The target is an ATP-binding protein from Actinomycetaceae, possibly a single domain of it.

Target sequence: MIIQIGITGVTRELSFEVKMSEDELFSKVREALEGKTNLEFTDAKERRVIIPSDKLGYVLVAESKRGPVGFTV

Starting nanobody, numbered sequentially: QVQLQESGGGLVQAGGSLRLSCAASGRISEDIVFGWFRQAPGKEREFVATIDWRRGYTYYTDSVKGRFTISRDNAKNTVYLQMNSLKPDDTAVYYCAAVHARSGIALDQDFYAYWGQGTQVTVSS

Predicted starting complex, target first:
Amino acid sequence: MIIQIGITGVTRELSFEVKMSEDELFSKVREALEGKTNLEFTDAKERRVIIPSDKLGYVLVAESKRGPVGFTV
Amino acid sequence: QVQLQESGGGLVQAGGSLRLSCAASGRISEDIVFGWFRQAPGKEREFVATIDWRRGYTYYTDSVKGRFTISRDNAKNTVYLQMNSLKPDDTAVYYCAAVHARSGIALDQDFYAYWGQGTQVTVSS
């Protein structure tokens, strides 16, 4: 699953491939936002991603794969 | 490509309720995220609530949790904001916004591509 994360104050969006379900992802995002803690996960390349919740502008799952996804909106 | 029209604003006494509507037209698919924002006089526009269309994921700013409910009607391409227990601090122009995405939570107004004209909500004490 390809996700896009926007950081507050930063114009470049980040793209990650993750193996978790959408429900798992948005549960983690909601927990981080409500708890004012970090959003933390491991991407499909086994890299650790840590983003402070106060820097999250958005977390999105890319549109259906009909062409390029995850890097143009 | 997407046009948004808000309605349902007005004058209401503190403690009262209003339901705002945001009618969407144009190229509407399940791959869309909606948000409500508000701007009080002399203040910056702030996030209120968001809903994604496909899964119905919602998120609310802290000051409205438990009082406001965002919802959608797929058959009418309409998003609602049910506002209960209104306070004078809720007085603002309320804007509906949208962006194409498969699913998500979007808080930053700069991310939203489509905007309505706004509807005034005034809460008297």
């Amino acid at each position: 699953m390809i996700i896009q994360i926007g950081i507050t104050g930063v114009t470049r969006e980040l793209s990650f491939e993750v193996k978790m379900s959408e429900d798992e992802l948005f549960s983690k995002v909601r927990e981080a936002l409500e708890g004012k803690t970090n959003l933390e996960f491991t991407d499909a390349k086994e890299r650790r991603v840590i983003i402070p919740s106060d820097k999250l502008g958005y977390v999105l799952v890319a549109e259906s794969k009909r062409g390029p996804v995850g890097f143009t909106v | 490509q997407v046009q948004l029209q808000e309605s349902g604003g007005g004058l209401v006494q503190a403690g009262g309720s209003l339901r705002l509507s945001c009618a969407a037209s144009g190229r509407i698919s399940e791959d869309i995220v909606f948000g409500w924002f508000r701007q009080a006089p002399g203040k910056e526009r702030e996030f209120v609530a968001t809903i994604d269309w496909r899964r119905g994921y919602t998120y609310y700013t802290d000051s409205v949790k438990g009082r406001f409910t965002i919802s959608r009607d797929n058959a009418k391409n309409t998003v609602y904001l049910q506002m209960n227990s209104l306070k004078p601090d809720d007085t603002a122009v309320y804007y509906c916004a949208a962006v194409h995405a498969r699913s998500g939570i979007a808080l930053d107004q700069d991310f939203y591509a489509y905007w309505g004209q706004g509807t005034q909500v005034t809460v008297s004490s």

All structures and binding effects here are computed, not measured.

## Round 1: S103T, I105M

In the binder's CDR3, Ser103 hydrogen-bonds to target Glu22 and Val61, while Ile105 rests against target Phe26. Checked in silico, the pair looks like a wash, and the starting design remains the current lead. Thr103 trades the Glu22 bond for packing, and Met105 still meets Phe26. Both keep their backbone bonds to the target strand, which may explain the tolerance.

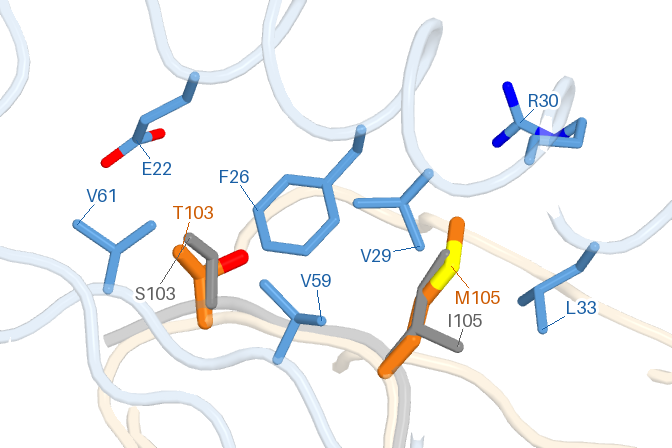
S103T and I105M near target Glu22 and Phe26, with old side chains gray, new ones orange and target residues blue. Only one of the repeated predictions is pictured each time, with dashes for its possible hydrogen bonds; the text goes by what most predictions agree on, which may be fewer bonds.

## Round 2: S103A, G104E, I105D

Between those same binder residues, Gly104 grazes target Phe26, Val59 and Leu60. This variant of the current lead is a far weaker predicted binder and is dropped. No reliable pose emerges, plausibly because two carboxylates now face a hydrophobic surface.

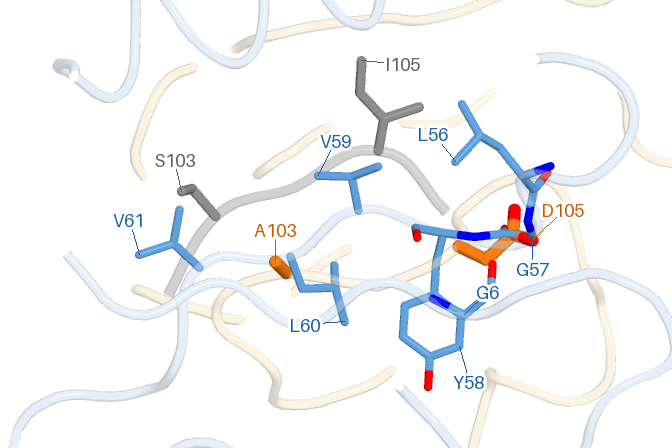
S103A and I105D laid onto the earlier pose, beside target Val59, Leu60 and Val61.

## Round 3: G104A

Binder Gly104, which hardly contacts the target, now changes alone. The result is tighter predicted binding, and the variant becomes the current lead. Ala104 packs against target Leu60, and binder Ser103 gains contact with target Phe26. The methyl probably fills a small gap and restrains the backbone.

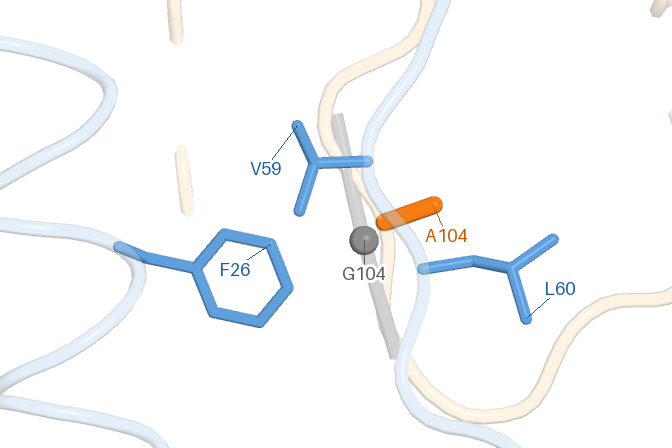
G104A beside target Phe26, Val59 and Leu60.

## Round 4: Y57L, A106I

Binder Tyr57, in CDR2, hydrogen-bonds to target Glu22 and Asp23 and leans on Phe26; binder Ala106 only brushes target Gly57 and Tyr58. In a word, the prediction is better, so both changes stay. Leu57 keeps only the Phe26 contact, while Ile106 packs against target Tyr58. Added hydrophobic burial may outweigh the lost bonds.

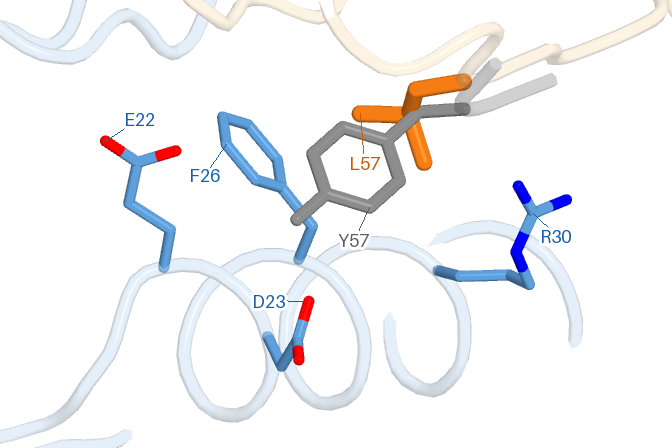
Y57L near target Glu22, Asp23 and Phe26.

## Round 5: S103L, A104F, F111W

Binder Ser103 contacts target Glu22, Phe26 and Val61, Ala104 meets target Leu60, and Phe111 lies on target Tyr58 and Leu60. In silico, this looks like a major downgrade, and it is discarded. The model finds no convincing pose. All three side chains grow, suggesting crowding.

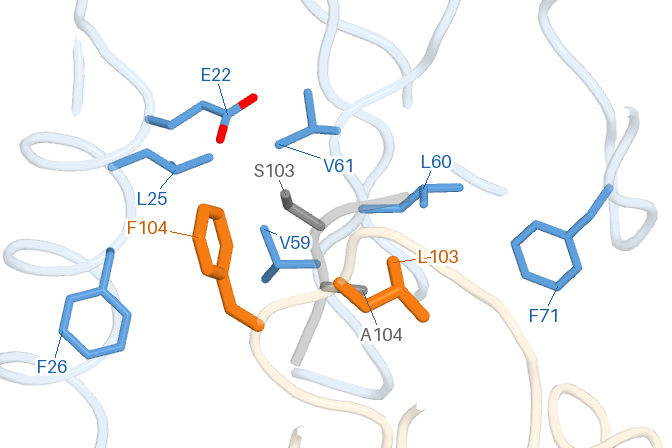
S103L and A104F near target Phe26, Leu60 and Val61.

## Round 6: S103V, A104V

Binder Ser103 and Ala104 start from the same contacts, around target Leu60 and Val61. The variant is predicted to bind much more weakly than the current lead, which stands. Again the pose is uncertain. Similarly shaped threonine fits at 103, so the likely trouble is branching at 104 or losing the hydroxyl at 103.

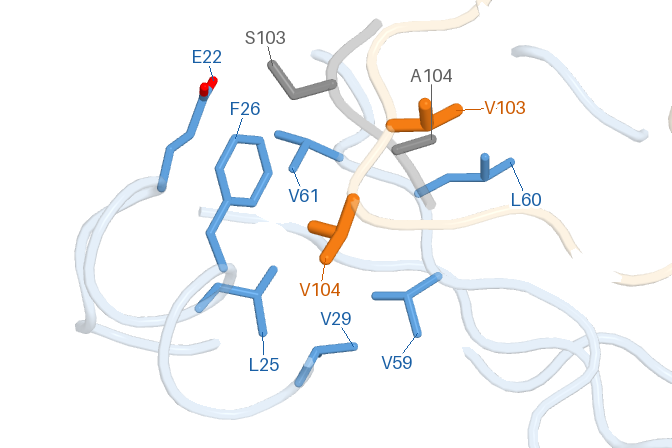
S103V and A104V near target Glu22, Phe26 and Leu60.

## Round 7: T58Q

Binder Thr58 hydrogen-bonds through its backbone to target Arg30. The change produces essentially unaltered predicted binding and is not kept. Gln58 makes the same bond, as expected for a main-chain contact.

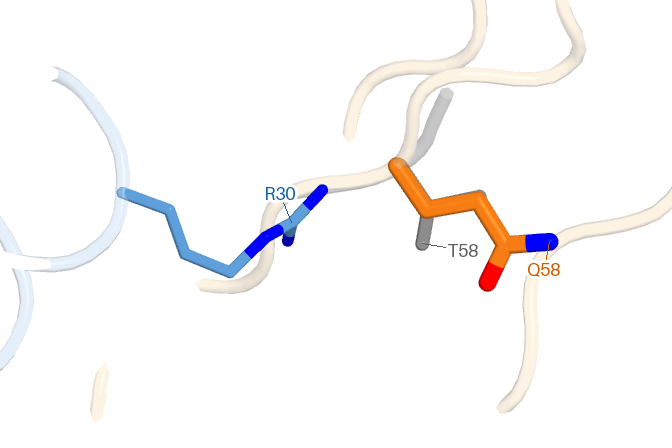
T58Q beside target Arg30.

## Round 8: Y59H, S103L, L107F

Binder Tyr59 and Leu107 both press on the target's helical Leu33, and Ser103 sits by target Glu22 and Val61. The computed verdict is much worse, so the current lead holds. No dependable pose remains. Leu103 recurs from round 5 and is a suspect, though disturbed packing around target Leu33 could also be responsible.

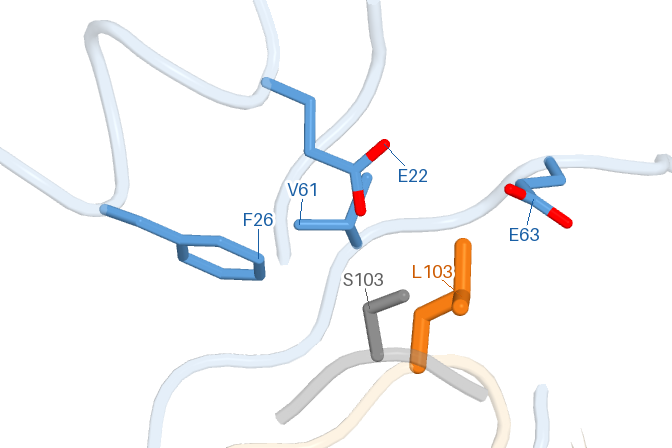
S103L near target Glu22, Phe26 and Val61.

## Round 9: R55G, T58Y, I105Y, L107A

Binder Arg55 forms salt bridges with target Glu22 and Asp23, Thr58 bonds to target Arg30, and Ile105 and Leu107 cover target Phe26 and Leu33 respectively. Computationally this is a steep downgrade, and it is set aside. Gly55 and Tyr58 of the binder make no lasting contact. Tyr105 leaves Phe26 for Leu33, which Ala107 no longer reaches, and Ser103 loses its hydrogen bonds. The grip on the target helix appears to unravel.

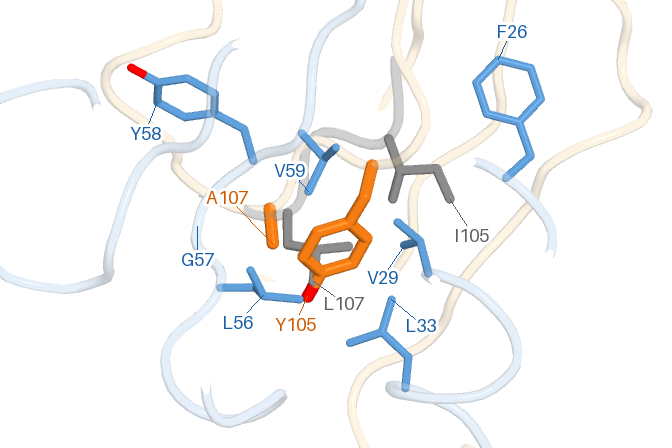
I105Y and L107A near target Phe26, Leu33 and Gly57.

## Round 10: D31G

Binder Asp31, in CDR1, lies near the like-charged target Glu63. The variant is predicted to bind about as well as the current lead and is not adopted. Gly31 makes no stable contact, while binder Arg54 gains a salt bridge to target Glu22. Any repulsion relieved is probably minor.

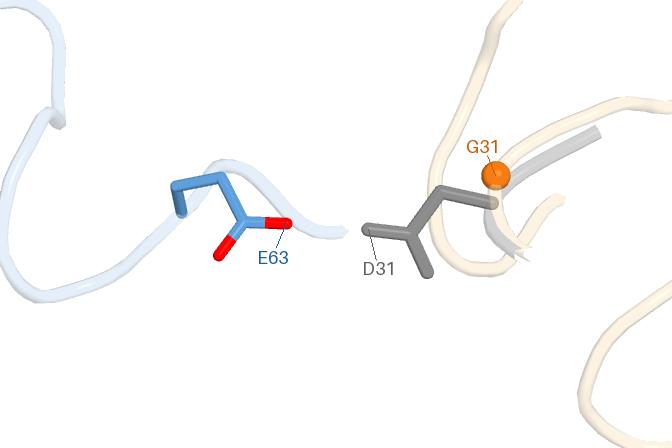
D31G near target Glu63.

## Round 11: V33S, S103T, D108G

Binder Val33 has no persistent target contact, Ser103 bonds to target Glu22 and Val61, and Asp108 packs and pairs its backbone with target Gly57. Together the changes produce tighter predicted binding and are carried forward. Ser33 stays out of contact, Thr103 keeps Phe26 and Val61 but releases Glu22, and Gly108 retains the backbone bond. Binder Arg54 pairs with Glu22, and Phe111 shifts from target Leu60 toward Gly6 and Gly57. Trimming residue 108 may allow that shift, though no change is isolated.

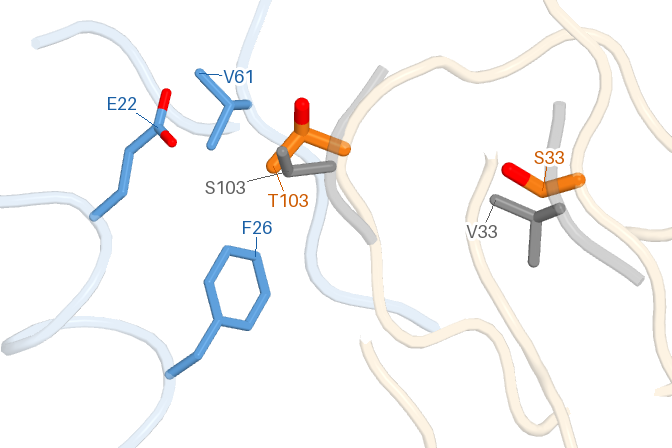
V33S and S103T, with target Glu22, Phe26 and Val61.

## Round 12: G108L

Binder Gly108 holds target Gly57 by a backbone hydrogen bond. The prediction, in short, is far worse, and glycine stays. No credible pose is found. Since aspartate fits here, size alone is an incomplete explanation; leucine's bulkier, nonpolar fork may obstruct strand pairing.

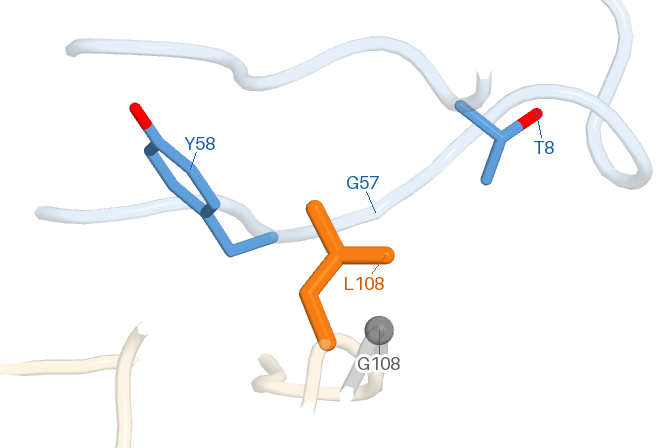
G108L near target Thr8, Gly57 and Tyr58.

## Round 13: R54L, I106E

Binder Arg54 forms a salt bridge with target Glu22, and Ile106 lies against target Tyr58. In silico, the pair looks like a severe downgrade and is rejected. The pose becomes unreliable. Removing a charge pair or placing a carboxylate against an aromatic ring could each account for this.

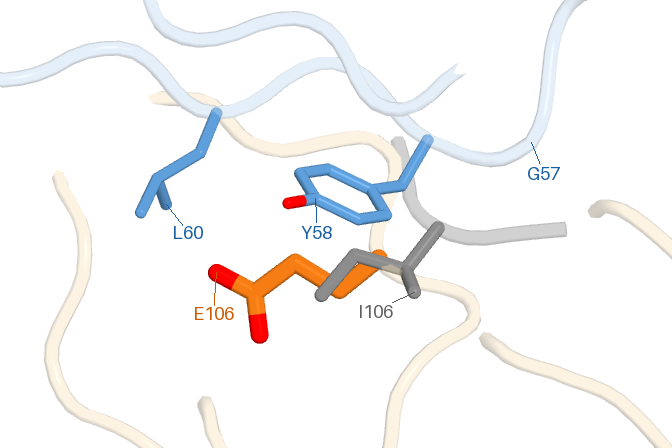
I106E near target Tyr58 and Leu60.

## Round 14: A104G, D110E

Binder Ala104 touches target Leu60, while Asp110 has no steady partner. This variant is a stronger predicted binder and becomes the current lead. Glu110 hydrogen-bonds to the backbone of target Gly9. Gly104 gives up its packing, but binder Arg102 and Ile106 now meet Leu60. Given round 3, glutamate's longer reach is the likelier benefit, though it is not tested alone.

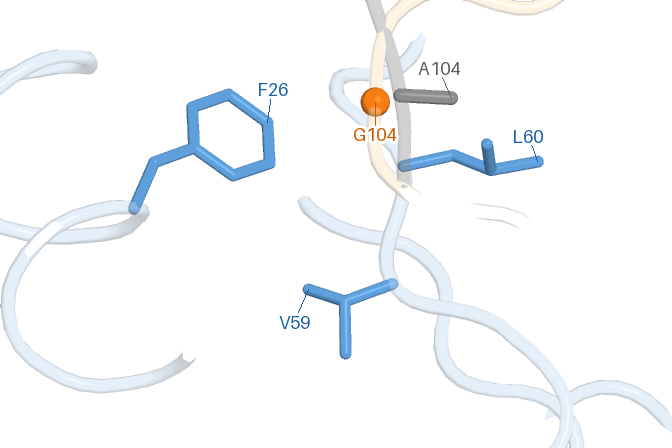
A104G beside target Phe26, Val59 and Leu60.

## Round 15: G108S, F111Y

Binder Gly108 pairs with target Gly57, and Phe111 covers target Gly57 and Tyr58. The changes leave predicted binding much as it was, and neither is kept. Ser108 preserves the backbone bond, and Tyr111 additionally reaches target Phe71. New contacts with the target's tail may be offset by losses elsewhere, including the bridge from binder Arg54 to target Glu22.

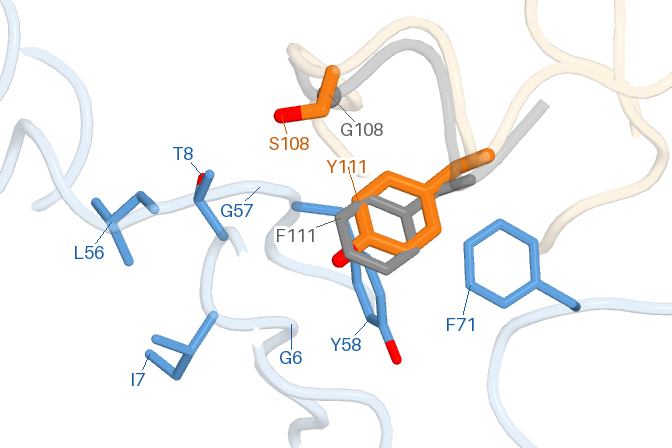
G108S and F111Y near target Gly57, Tyr58 and Phe71.

## Round 16: I28L, H100P, G104A, G108A

Binder Ile28 and His100 make no sustained target contact, Gly104 skims target Leu60, and Gly108 bonds to target Gly57. In a word, the computed result is better, and all four changes stay. Ala104 packs on Leu60, Ala108 adds packing on Gly57, and binder Arg102 regains a salt bridge with target Glu63. Leu28 and Pro100 remain out of contact. The alanines plausibly fill small gaps and, with proline, stiffen CDR3.

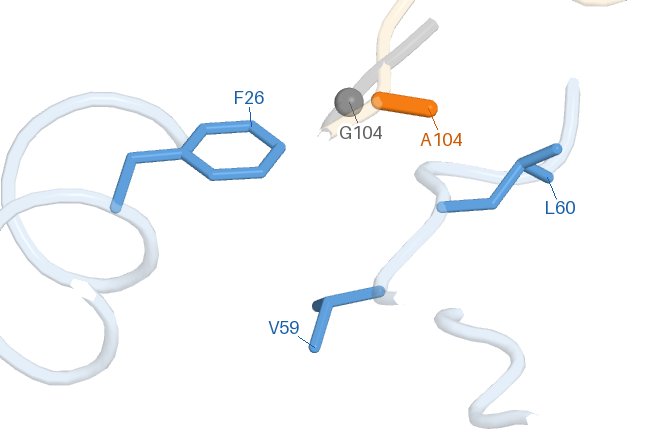
G104A with target Phe26, Val59 and Leu60.

## What the target wants

The round 16 design is the best overall, with a confidently modelled interface and far better predicted binding than the start.

Final sequence: QVQLQESGGGLVQAGGSLRLSCAASGRLSEDISFGWFRQAPGKEREFVATIDWRRGLTYYTDSVKGRFTISRDNAKNTVYLQMNSLKPDDTAVYYCAAVPARTAIILAQEFYAYWGQGTQVTVSS

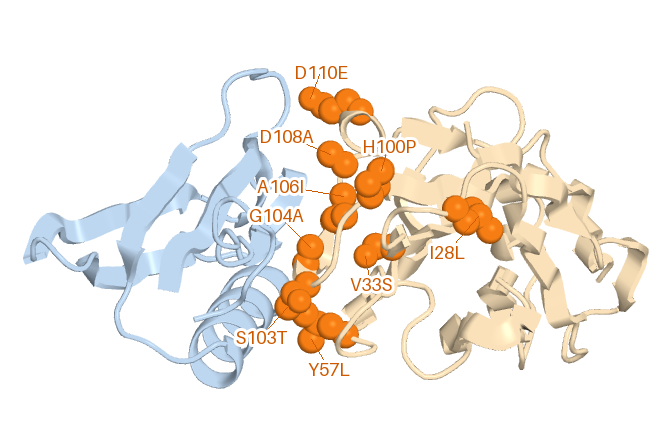
The final complex, with the target pale blue, the binder pale orange and side chains that differ from the start as orange spheres.

The predictions favor a CDR3 whose backbone pairs with target Val61, Val59 and Gly57 through binder positions 103, 105, 107 and 108. Serine or threonine suits 103, and small residues, alanine in the best design, suit 104 and 108. Hydrophobic binder side chains cover the neighboring surface: Leu57 and Ile105 on target Phe26, Tyr59 and Leu107 on target Leu33, and Ile106 and Phe111 on target Tyr58.

Around that core, the favored design sets binder Arg54, Arg55 and Arg102 against target Glu22, Asp23 and Glu63. Binder Asp62 and Lys65 pair with target Lys36 and Glu34, and Glu110 reaches the backbone of target Gly9.

The models argue most directly against leucine at binder position 108. On evidence from combined changes only, they also discourage larger nonpolar residues at 103 and 104, acids at 104 through 106, and removing the CDR2 arginines.